The target is momilactone A synthase from Pentapetalae.

Target sequence (possibly a single domain): MSKSRLEGKVALVTGAASGIGEETVRLFAANGAFVVAADVQDGLGQQVVQSIGSEKVTYHHCDVRDEKQVEATVNYTLEKYGKLDILFSNAGIIGKDAAKYFEY

Starting nanobody, numbered sequentially along its chain: EVQLVESGGGTVQPGGSLRLSCEVSGTILSIPMSGWDRQAPGKQRELVATIILEDYKFYADSVKGRFAISRDKDKNTVYLEMNNLKPEDTAVYYCDVIAPSSGEFKIRESWGQGTQVTVSS

A model of the two together, with the target as the first chain:
Amino acid sequence: MSKSRLEGKVALVTGAASGIGEETVRLFAANGAFVVAADVQDGLGQQVVQSIGSEKVTYHHCDVRDEKQVEATVNYTLEKYGKLDILFSNAGIIGKDAAKYFEY
Amino acid sequence: EVQLVESGGGTVQPGGSLRLSCEVSGTILSIPMSGWDRQAPGKQRELVATIILEDYKFYADSVKGRFAISRDKDKNTVYLEMNNLKPEDTAVYYCDVIAPSSGEFKIRESWGQGTQVTVSS
Repeated sequence: MSKSRLEGKVALVTGAASGIGEETVRLFAANGAFVVAADVQDGLGQQVVQSIGSEKVTYHHCDVRDEKQVEATVNYTLEKYGKLDILFSNAGIIGKDAAKYFEY
Repeated sequence: EVQLVESGGGTVQPGGSLRLSCEVSGTILSIPMSGWDRQAPGKQRELVATIILEDYKFYADSVKGRFAISRDKDKNTVYLEMNNLKPEDTAVYYCDVIAPSSGEFKIRESWGQGTQVTVSS
């Protein structure tokens, strides 16, 4: 891999255990990012981490409908990596802007 | 398969401005990440700008404050606005798009032919 567009960046992806969220985690990690994969589906989320490698991706339980859990997940990310460059909000917040990146 | 058409290059004086466009076509459901690279004669290809969705934008240090990457939500088009151009910005500029594909996630689907930017005094 000759280039990593996200080398050293830190991303938090919600809804990360399946679907578009999982694909996003894999894309970001493959491009050099460290990723916190956040979901409520703990088993599936941990399988995503295992398949990529825990050096690049960690799993954190987060129900995005609960503001305290979202805050805890952001704080976890900041404590672990010292920053947060990208918040990919895939779960629980679907609006007209989400359609421009995801069609299903 | 994804196809890219780059445009907007040309020759300008130092301090001038150009806007590059990258039209993306083909079987595309989403474009979570895209960007621009450049390659000057005799040099290695380097990252210039990256955009995630429409919100997160990252730039090479050499172009920060002068270049702006963006996407049009109603079109599959990636833009690079280049201001206060300098001779060292002379290069062929390439648009990169990374999109998922059916059955397998492809990190890089295709690359355009590039568009020449020449900044000369």

Every structure and outcome here is a computed prediction, untested by experiment.

Round 1. How does swapping the binder's Tyr56 to Met and Asp96 to Trp affect predicted recognition of the target? In CDR2, Tyr56 rests on the target's strand residues Ile86 and Leu87 and hydrogen-bonds to the Leu87 backbone. In CDR3, Asp96 forms a salt bridge with target Arg5.

Result: Predicted recognition suffers badly, and no reliable pose emerges. Losing both an aromatic ring and a charge pair may be too costly. The starting design remains the template, the best design so far.

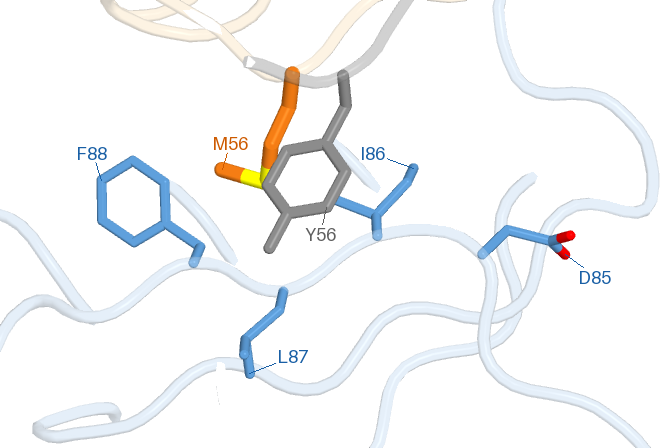
Tyr56 to Met beside target Asp85, Ile86, Leu87 and Phe88, with the old side chain gray, the new one orange and target residues blue. Dashes in these pictures mark polar contacts in a single prediction; a bond that most other predictions lack is treated as absent in the text.

Round 2. If the binder takes Gly35 to Trp and Ile52 to Trp, does predicted binding go down? Gly35 in CDR1 grazes target Arg5, while Ile52 in CDR2 nestles against target Leu6, Phe28 and Ile86.

Result: Yes, it drops sharply, leaving no trustworthy pose. One or both bulky rings probably lack room.

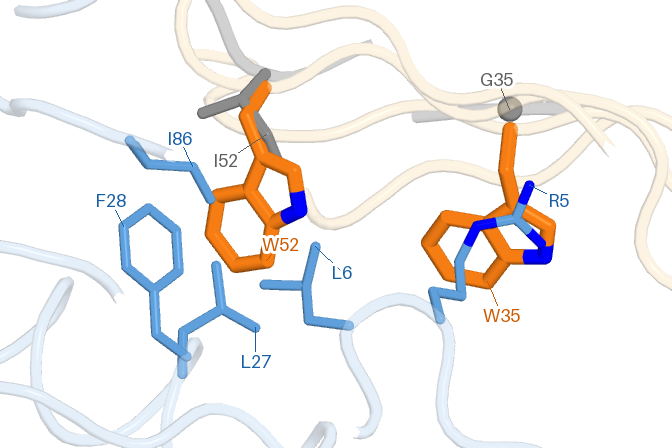
Ile52 to Trp and Gly35 to Trp, overlaid on the template's pose near target Arg5, Leu6, Phe28 and Ile86.

Round 3. Would dropping the binder with Pro32 to Ile and Glu54 to Asp mean missing a better one? Pro32 in CDR1 only brushes target Leu27, and Glu54 in CDR2 has no lasting contact.

Result: Yes, keep it; it is predicted to bind better and becomes the template. The pose shifts, and Ile32 meets target Phe88, while Asp54 stays free. Binder Arg45 and Pro100 gain target Met1 and Ile20 respectively, and binder Phe58 leaves target Asp85. Added hydrophobic contact may help, though neither swap is tested alone.

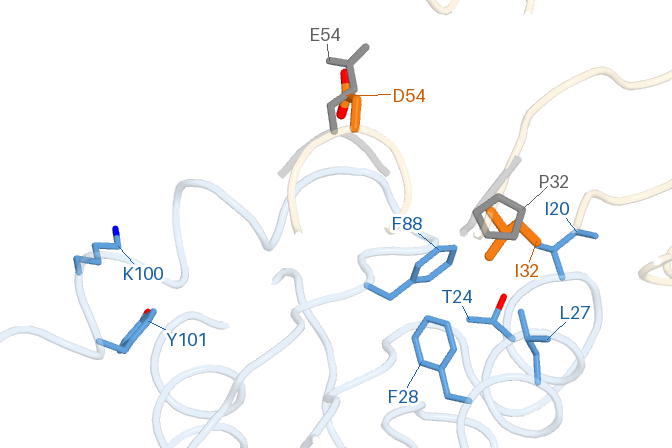
Pro32 to Ile and Glu54 to Asp, with target Ile20, Leu27, Phe28 and Phe88.

Round 4. Is swapping the binder's Tyr56 to Leu and Ile107 to Lys neutral for predicted binding? Tyr56 now spans target Asp85, Ile86 and Leu87, and Ile107 in CDR3 leans on the target's helical Glu23.

Result: No, it is detrimental. In a shifted pose, Leu56 holds only Ile86 and loses the backbone hydrogen bond, while Lys107 forms no salt bridge with Glu23. Binder Met33 gains target Asn31, but binder Pro100 loses target Ile20. Leucine seems too small to cover the strand.

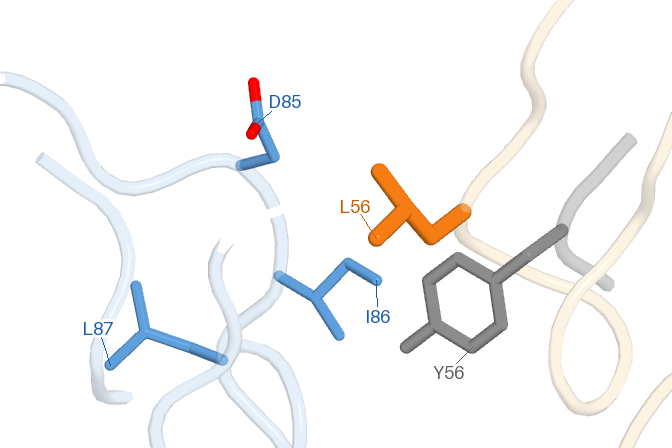
Tyr56 to Leu beside target Asp85, Ile86 and Leu87.

Round 5. True or false: Thr50 to Ala with Phe105 to Pro would boost the binder's predicted affinity. Thr50 in CDR2 touches and hydrogen-bonds to target Arg5, and Phe105 in CDR3 lies against target Gly19 and Ile20.

Result: False; predicted affinity goes down. The binder adopts a different pose, with Ala50 out of contact and Pro105 against target Tyr104, joined by a backbone hydrogen bond. Removing the hydroxyl that holds Arg5, or stiffening CDR3, may undermine the earlier fit.

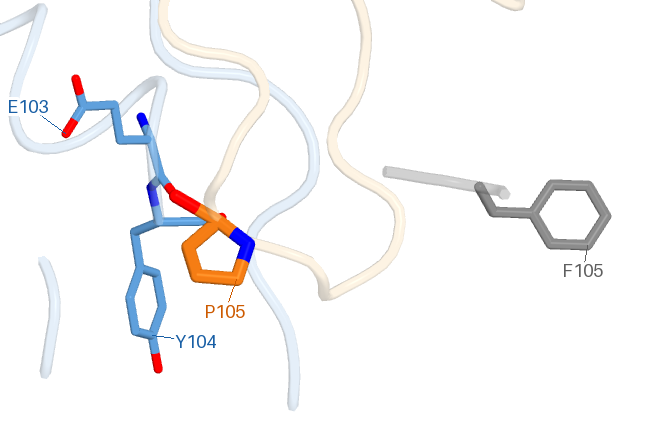
Phe105 to Pro near target Glu103 and Tyr104, with the old binder overlaid on the new pose.

Round 6. Does swapping the binder's Met33 to Asp and Gly35 to Trp favour predicted binding or disfavour it? Met33 in CDR1 sits against target Arg5, Leu6 and Leu27, and Gly35 skims Arg5.

Result: It strongly disfavours it, and no dependable pose is found. Burying a charge beside leucines is usually costly, and Trp35 may crowd Arg5.

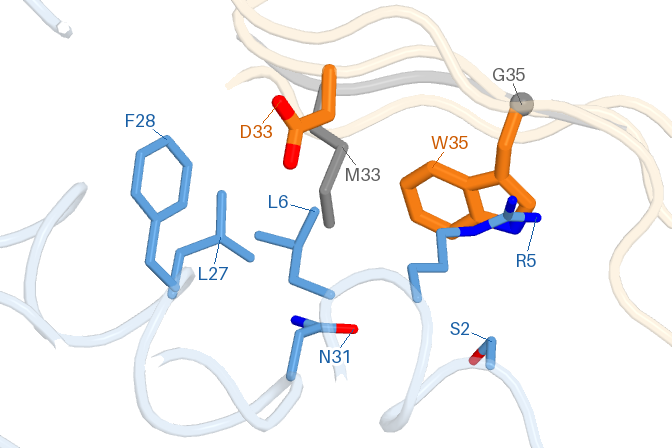
Met33 to Asp and Gly35 to Trp, overlaid on the template's pose near target Arg5, Leu6 and Leu27.

Round 7. What do Tyr56 to Ile and Ile107 to His do to the binder's predicted recognition of the target? Tyr56 covers target Asp85 to Leu87, and Ile107 touches target Glu23.

Result: Predicted recognition suffers. Ile56 keeps only Ile86, and His107 finds no steady partner. Binder Ile32 trades target Phe88 for Leu27, and binder Pro100 loses target Ile20. As in round 4, hydrophobicity alone seems unable to replace tyrosine's reach.

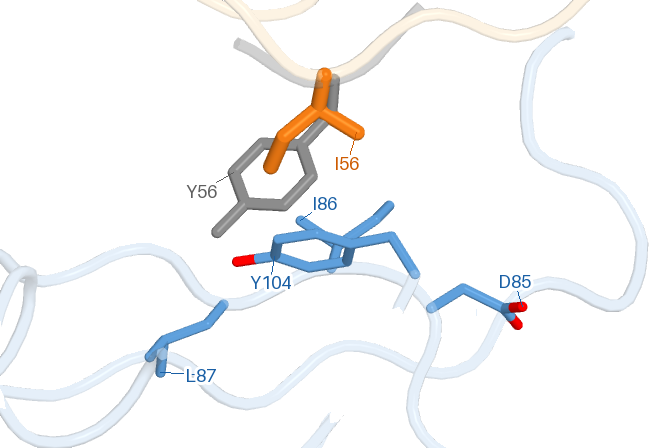
Tyr56 to Ile beside target Asp85, Ile86 and Leu87.

Round 8. With Ile52 to Tyr and Phe105 to Leu in the binder, does predicted binding fall? Ile52 sits among target Leu6, Phe28 and Ile86, and Phe105 meets target Gly19 and Ile20.

Result: Yes, steeply, and the complex cannot be modelled with confidence. Together with round 2, this suggests that large rings fit poorly at 52, although Leu105 may contribute.

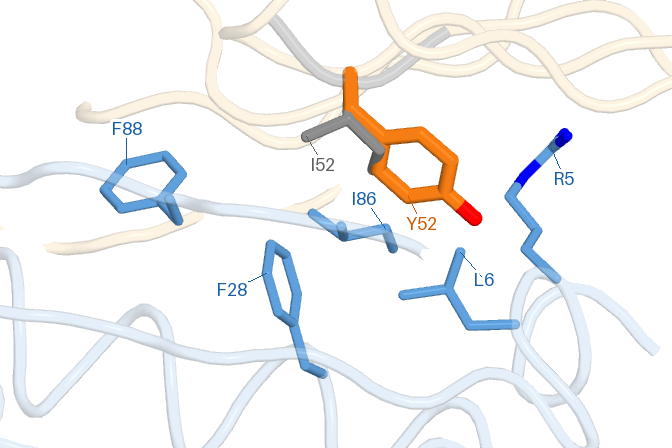
Ile52 to Tyr, overlaid on the template's pose near target Leu6, Phe28 and Ile86.

Round 9. Would passing over Tyr56 to Arg with Asp96 to Ile mean missing a better binder? The binder's Tyr56 bonds to the target's Leu87 backbone, and its Asp96 pairs with target Arg5.

Result: No, drop it; predicted binding declines sharply. Arg56 reaches target Phe102 and the Asp85 backbone, and binder Asp54 takes over the Leu87 bond. But Ile96 merely grazes target Ser2 and Arg5, and binder Ile52 loses target Leu6 and Phe28. The new hydrogen bonds apparently cannot repay the lost salt bridge and packing.

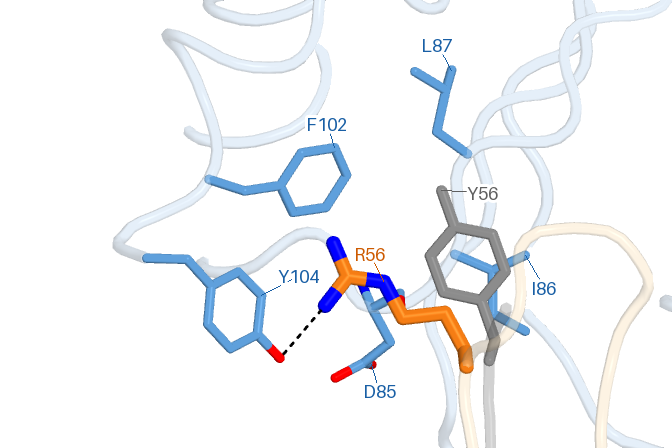
Tyr56 to Arg with target Asp85, Ile86, Leu87 and Phe102.

Round 10. Are the binder swaps Ile32 to Thr and Phe105 to Ile neutral for predicted binding? Ile32 touches target Phe88, and Phe105 rests on target Gly19 and Ile20.

Result: No, they are detrimental. The pose shifts, Thr32 settles on target Leu27 and Phe28, Ile105 loses steady contact, and binder Ile107 leaves target Glu23. A polar threonine may suit this hydrophobic surface less well, or the loosened CDR3 may be responsible.

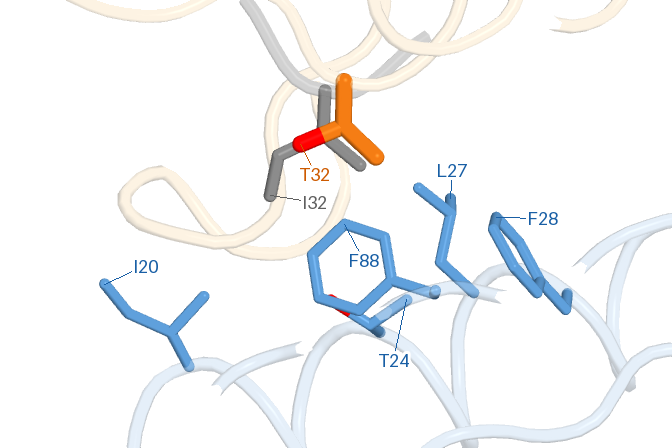
Ile32 to Thr with target Leu27, Phe28 and Phe88.

Round 11. True or false: Thr50 to His with Glu104 to Tyr would raise the binder's predicted affinity. Thr50 hydrogen-bonds to target Arg5, and Glu104 in CDR3 scarcely reaches target Ile20.

Result: False; predicted affinity stays about level, and the template stands. His50 preserves the hydrogen bond, while binder Tyr104 has no steady partner. As the pose shifts, binder Ile32, Met33 and Leu53 gain target Phe28. That may offset losses that include the contact with target Phe88 at 32 and the salt bridge from binder Asp37 to Arg5.

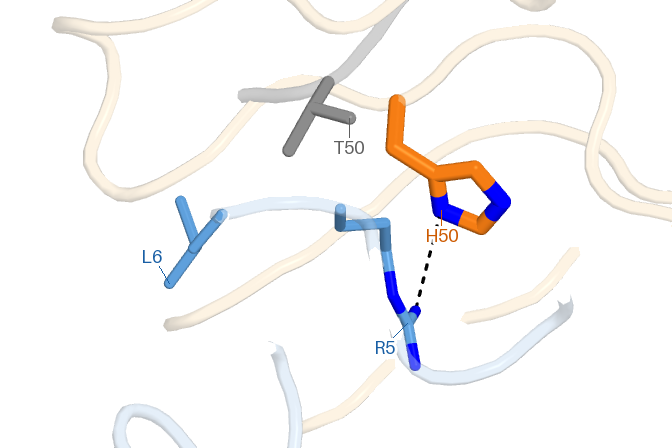
Thr50 to His beside target Arg5 and Leu6.

Round 12. Do Gly35 to Phe and Phe105 to Tyr in the binder help or hinder predicted binding? Gly35 lies just within reach of target Arg5, and Phe105 contacts target Gly19 and Ile20.

Result: They hinder it greatly. Tyr105 keeps both contacts. Phe35 presses on Arg5, which gains a salt bridge to binder Glu109 but loses its hydrogen bonds to binder Ala49 and Thr50. The ring at 35 probably pushes the arginine away from those partners.

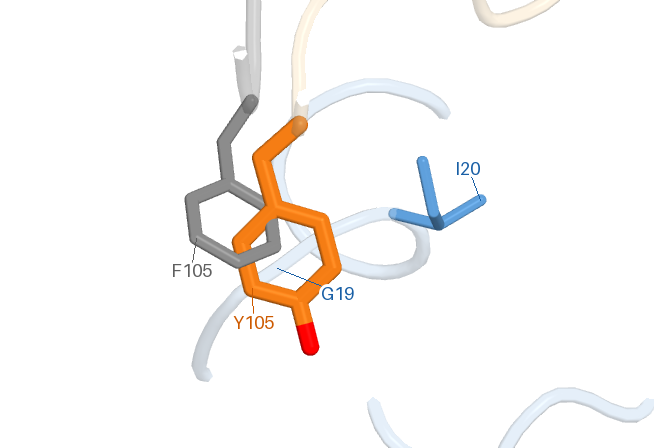
Phe105 to Tyr beside target Gly19 and Ile20.

Round 13. How does predicted recognition respond to Gly35 to Arg and Tyr56 to Trp in the binder? Gly35 sits near target Arg5, and Tyr56 lies along target Asp85 to Leu87.

Result: It suffers severely. The binder docks differently, with Arg35 forming a salt bridge to target Glu71 and Trp56 touching target Val70 and Leu87. Every large residue tried at 35 accompanies a steep decline, suggesting crowding, and this one could also repel Arg5.

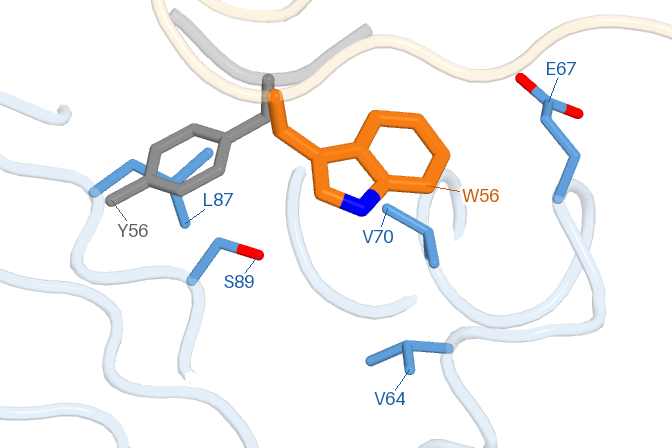
Tyr56 to Trp near target Val70 and Leu87, with the old binder overlaid on the new pose.

Round 14. If the binder takes Thr50 to Ser and Leu53 to Met, does predicted binding go down? Thr50 holds target Arg5, and Leu53 in CDR2 leans on target Phe88.

Result: Yes, it drops. Both new residues keep those interactions, including the hydrogen bond at 50, though binder Ile52 loses target Ile86. The contacts do little to explain the decline.

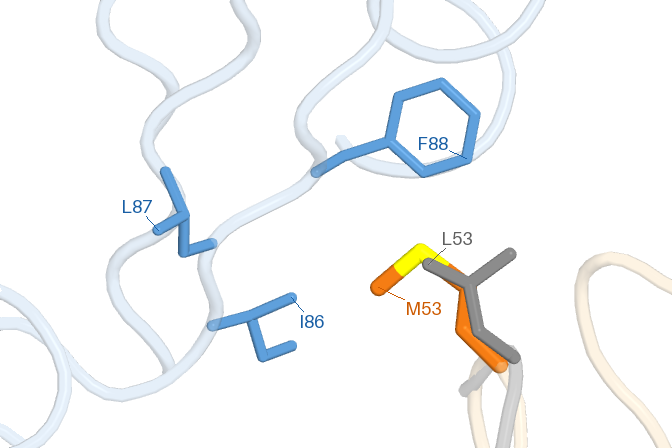
Leu53 to Met beside target Ile86, Leu87 and Phe88.

Round 15. Would setting aside Ile52 to Val with Phe58 to Asn mean missing a better binder? The binder's Ile52 touches target Leu6, Phe28 and Ile86, and its CDR2 neighbour Phe58 covers target Leu6, Lys9 and Ile86.

Result: No, it is predicted to bind about the same, so the template stays. Val52 keeps Phe28 and Ile86, while Asn58 only skims target Arg5. Binder Tyr56 picks up Leu6 and Lys9 and gives up its backbone hydrogen bond, perhaps standing in for the missing ring.

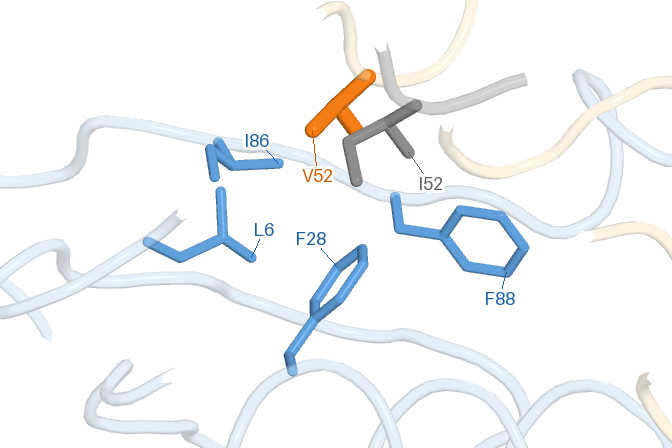
Ile52 to Val with target Leu6, Phe28, Ile86 and Phe88.

Round 16. Is swapping the binder's Ile52 to Val and Phe105 to Gly neutral for predicted binding? Ile52 meets target Leu6, Phe28 and Ile86, and Phe105 lies on target Gly19 and Ile20.

Result: No, it is beneficial, and this design becomes the template. Val52 again keeps Phe28 and Ile86, Gly105 lightly touches target Gly19, Ile20 and Glu23, and binder Ile32 gains Phe28. Less bulk or a more flexible CDR3 may let the binder settle, but the swaps' separate effects are unknown.

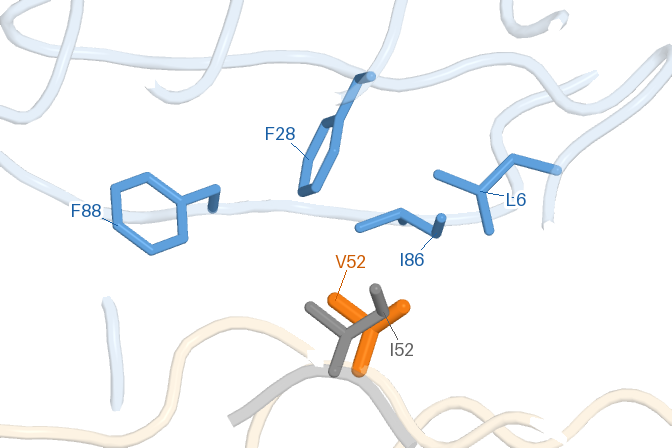
Ile52 to Val among target Leu6, Phe28, Ile86 and Phe88.

The round 16 design is the best overall. It carries Pro32 to Ile, Ile52 to Val, Glu54 to Asp and Phe105 to Gly, and is predicted to bind far better than the starting nanobody, with a confidently modelled interface.

Final sequence: EVQLVESGGGTVQPGGSLRLSCEVSGTILSIIMSGWDRQAPGKQRELVATIVLDDYKFYADSVKGRFAISRDKDKNTVYLEMNNLKPEDTAVYYCDVIAPSSGEGKIRESWGQGTQVTVSS

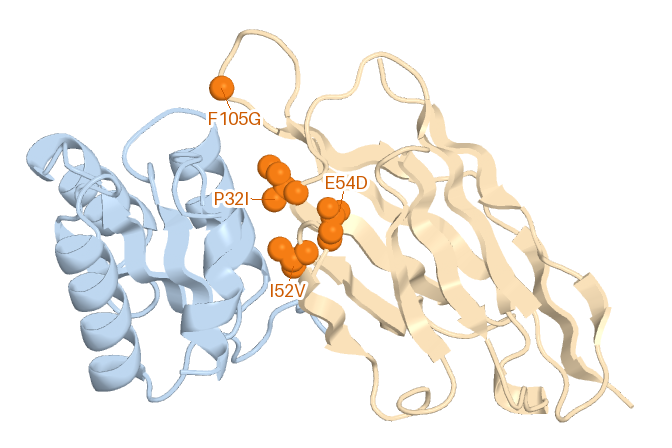
The final complex, with the target pale blue, the binder pale orange and side chains that differ from the start as orange spheres.

The predictions favour a binder that surrounds target Arg5 with polar partners: acidic Asp37 and Asp96, the Ala49 backbone, and a hydrogen-bonding side chain such as Thr50, with Gly35 leaving room. They also favour hydrophobic cover for target Leu6, Leu27, Phe28, Ile86 and Phe88, supplied by binder Ile32, Met33, Val52, Leu53 and Ile98. Binder Tyr56 suits the target strand, combining broad contact with a bond to the Leu87 backbone, while neighbouring Phe58 appears more replaceable. Along the target helix, binder Pro100 and Ile107 maintain contact, and position 105 needs no ring.

Because the swaps come in pairs, the cautions are inferences. The predictions argue against bulk at binder position 35, large rings at 52, a negative charge at 33, removing the acid at 96, and replacing Tyr56 or Ile107.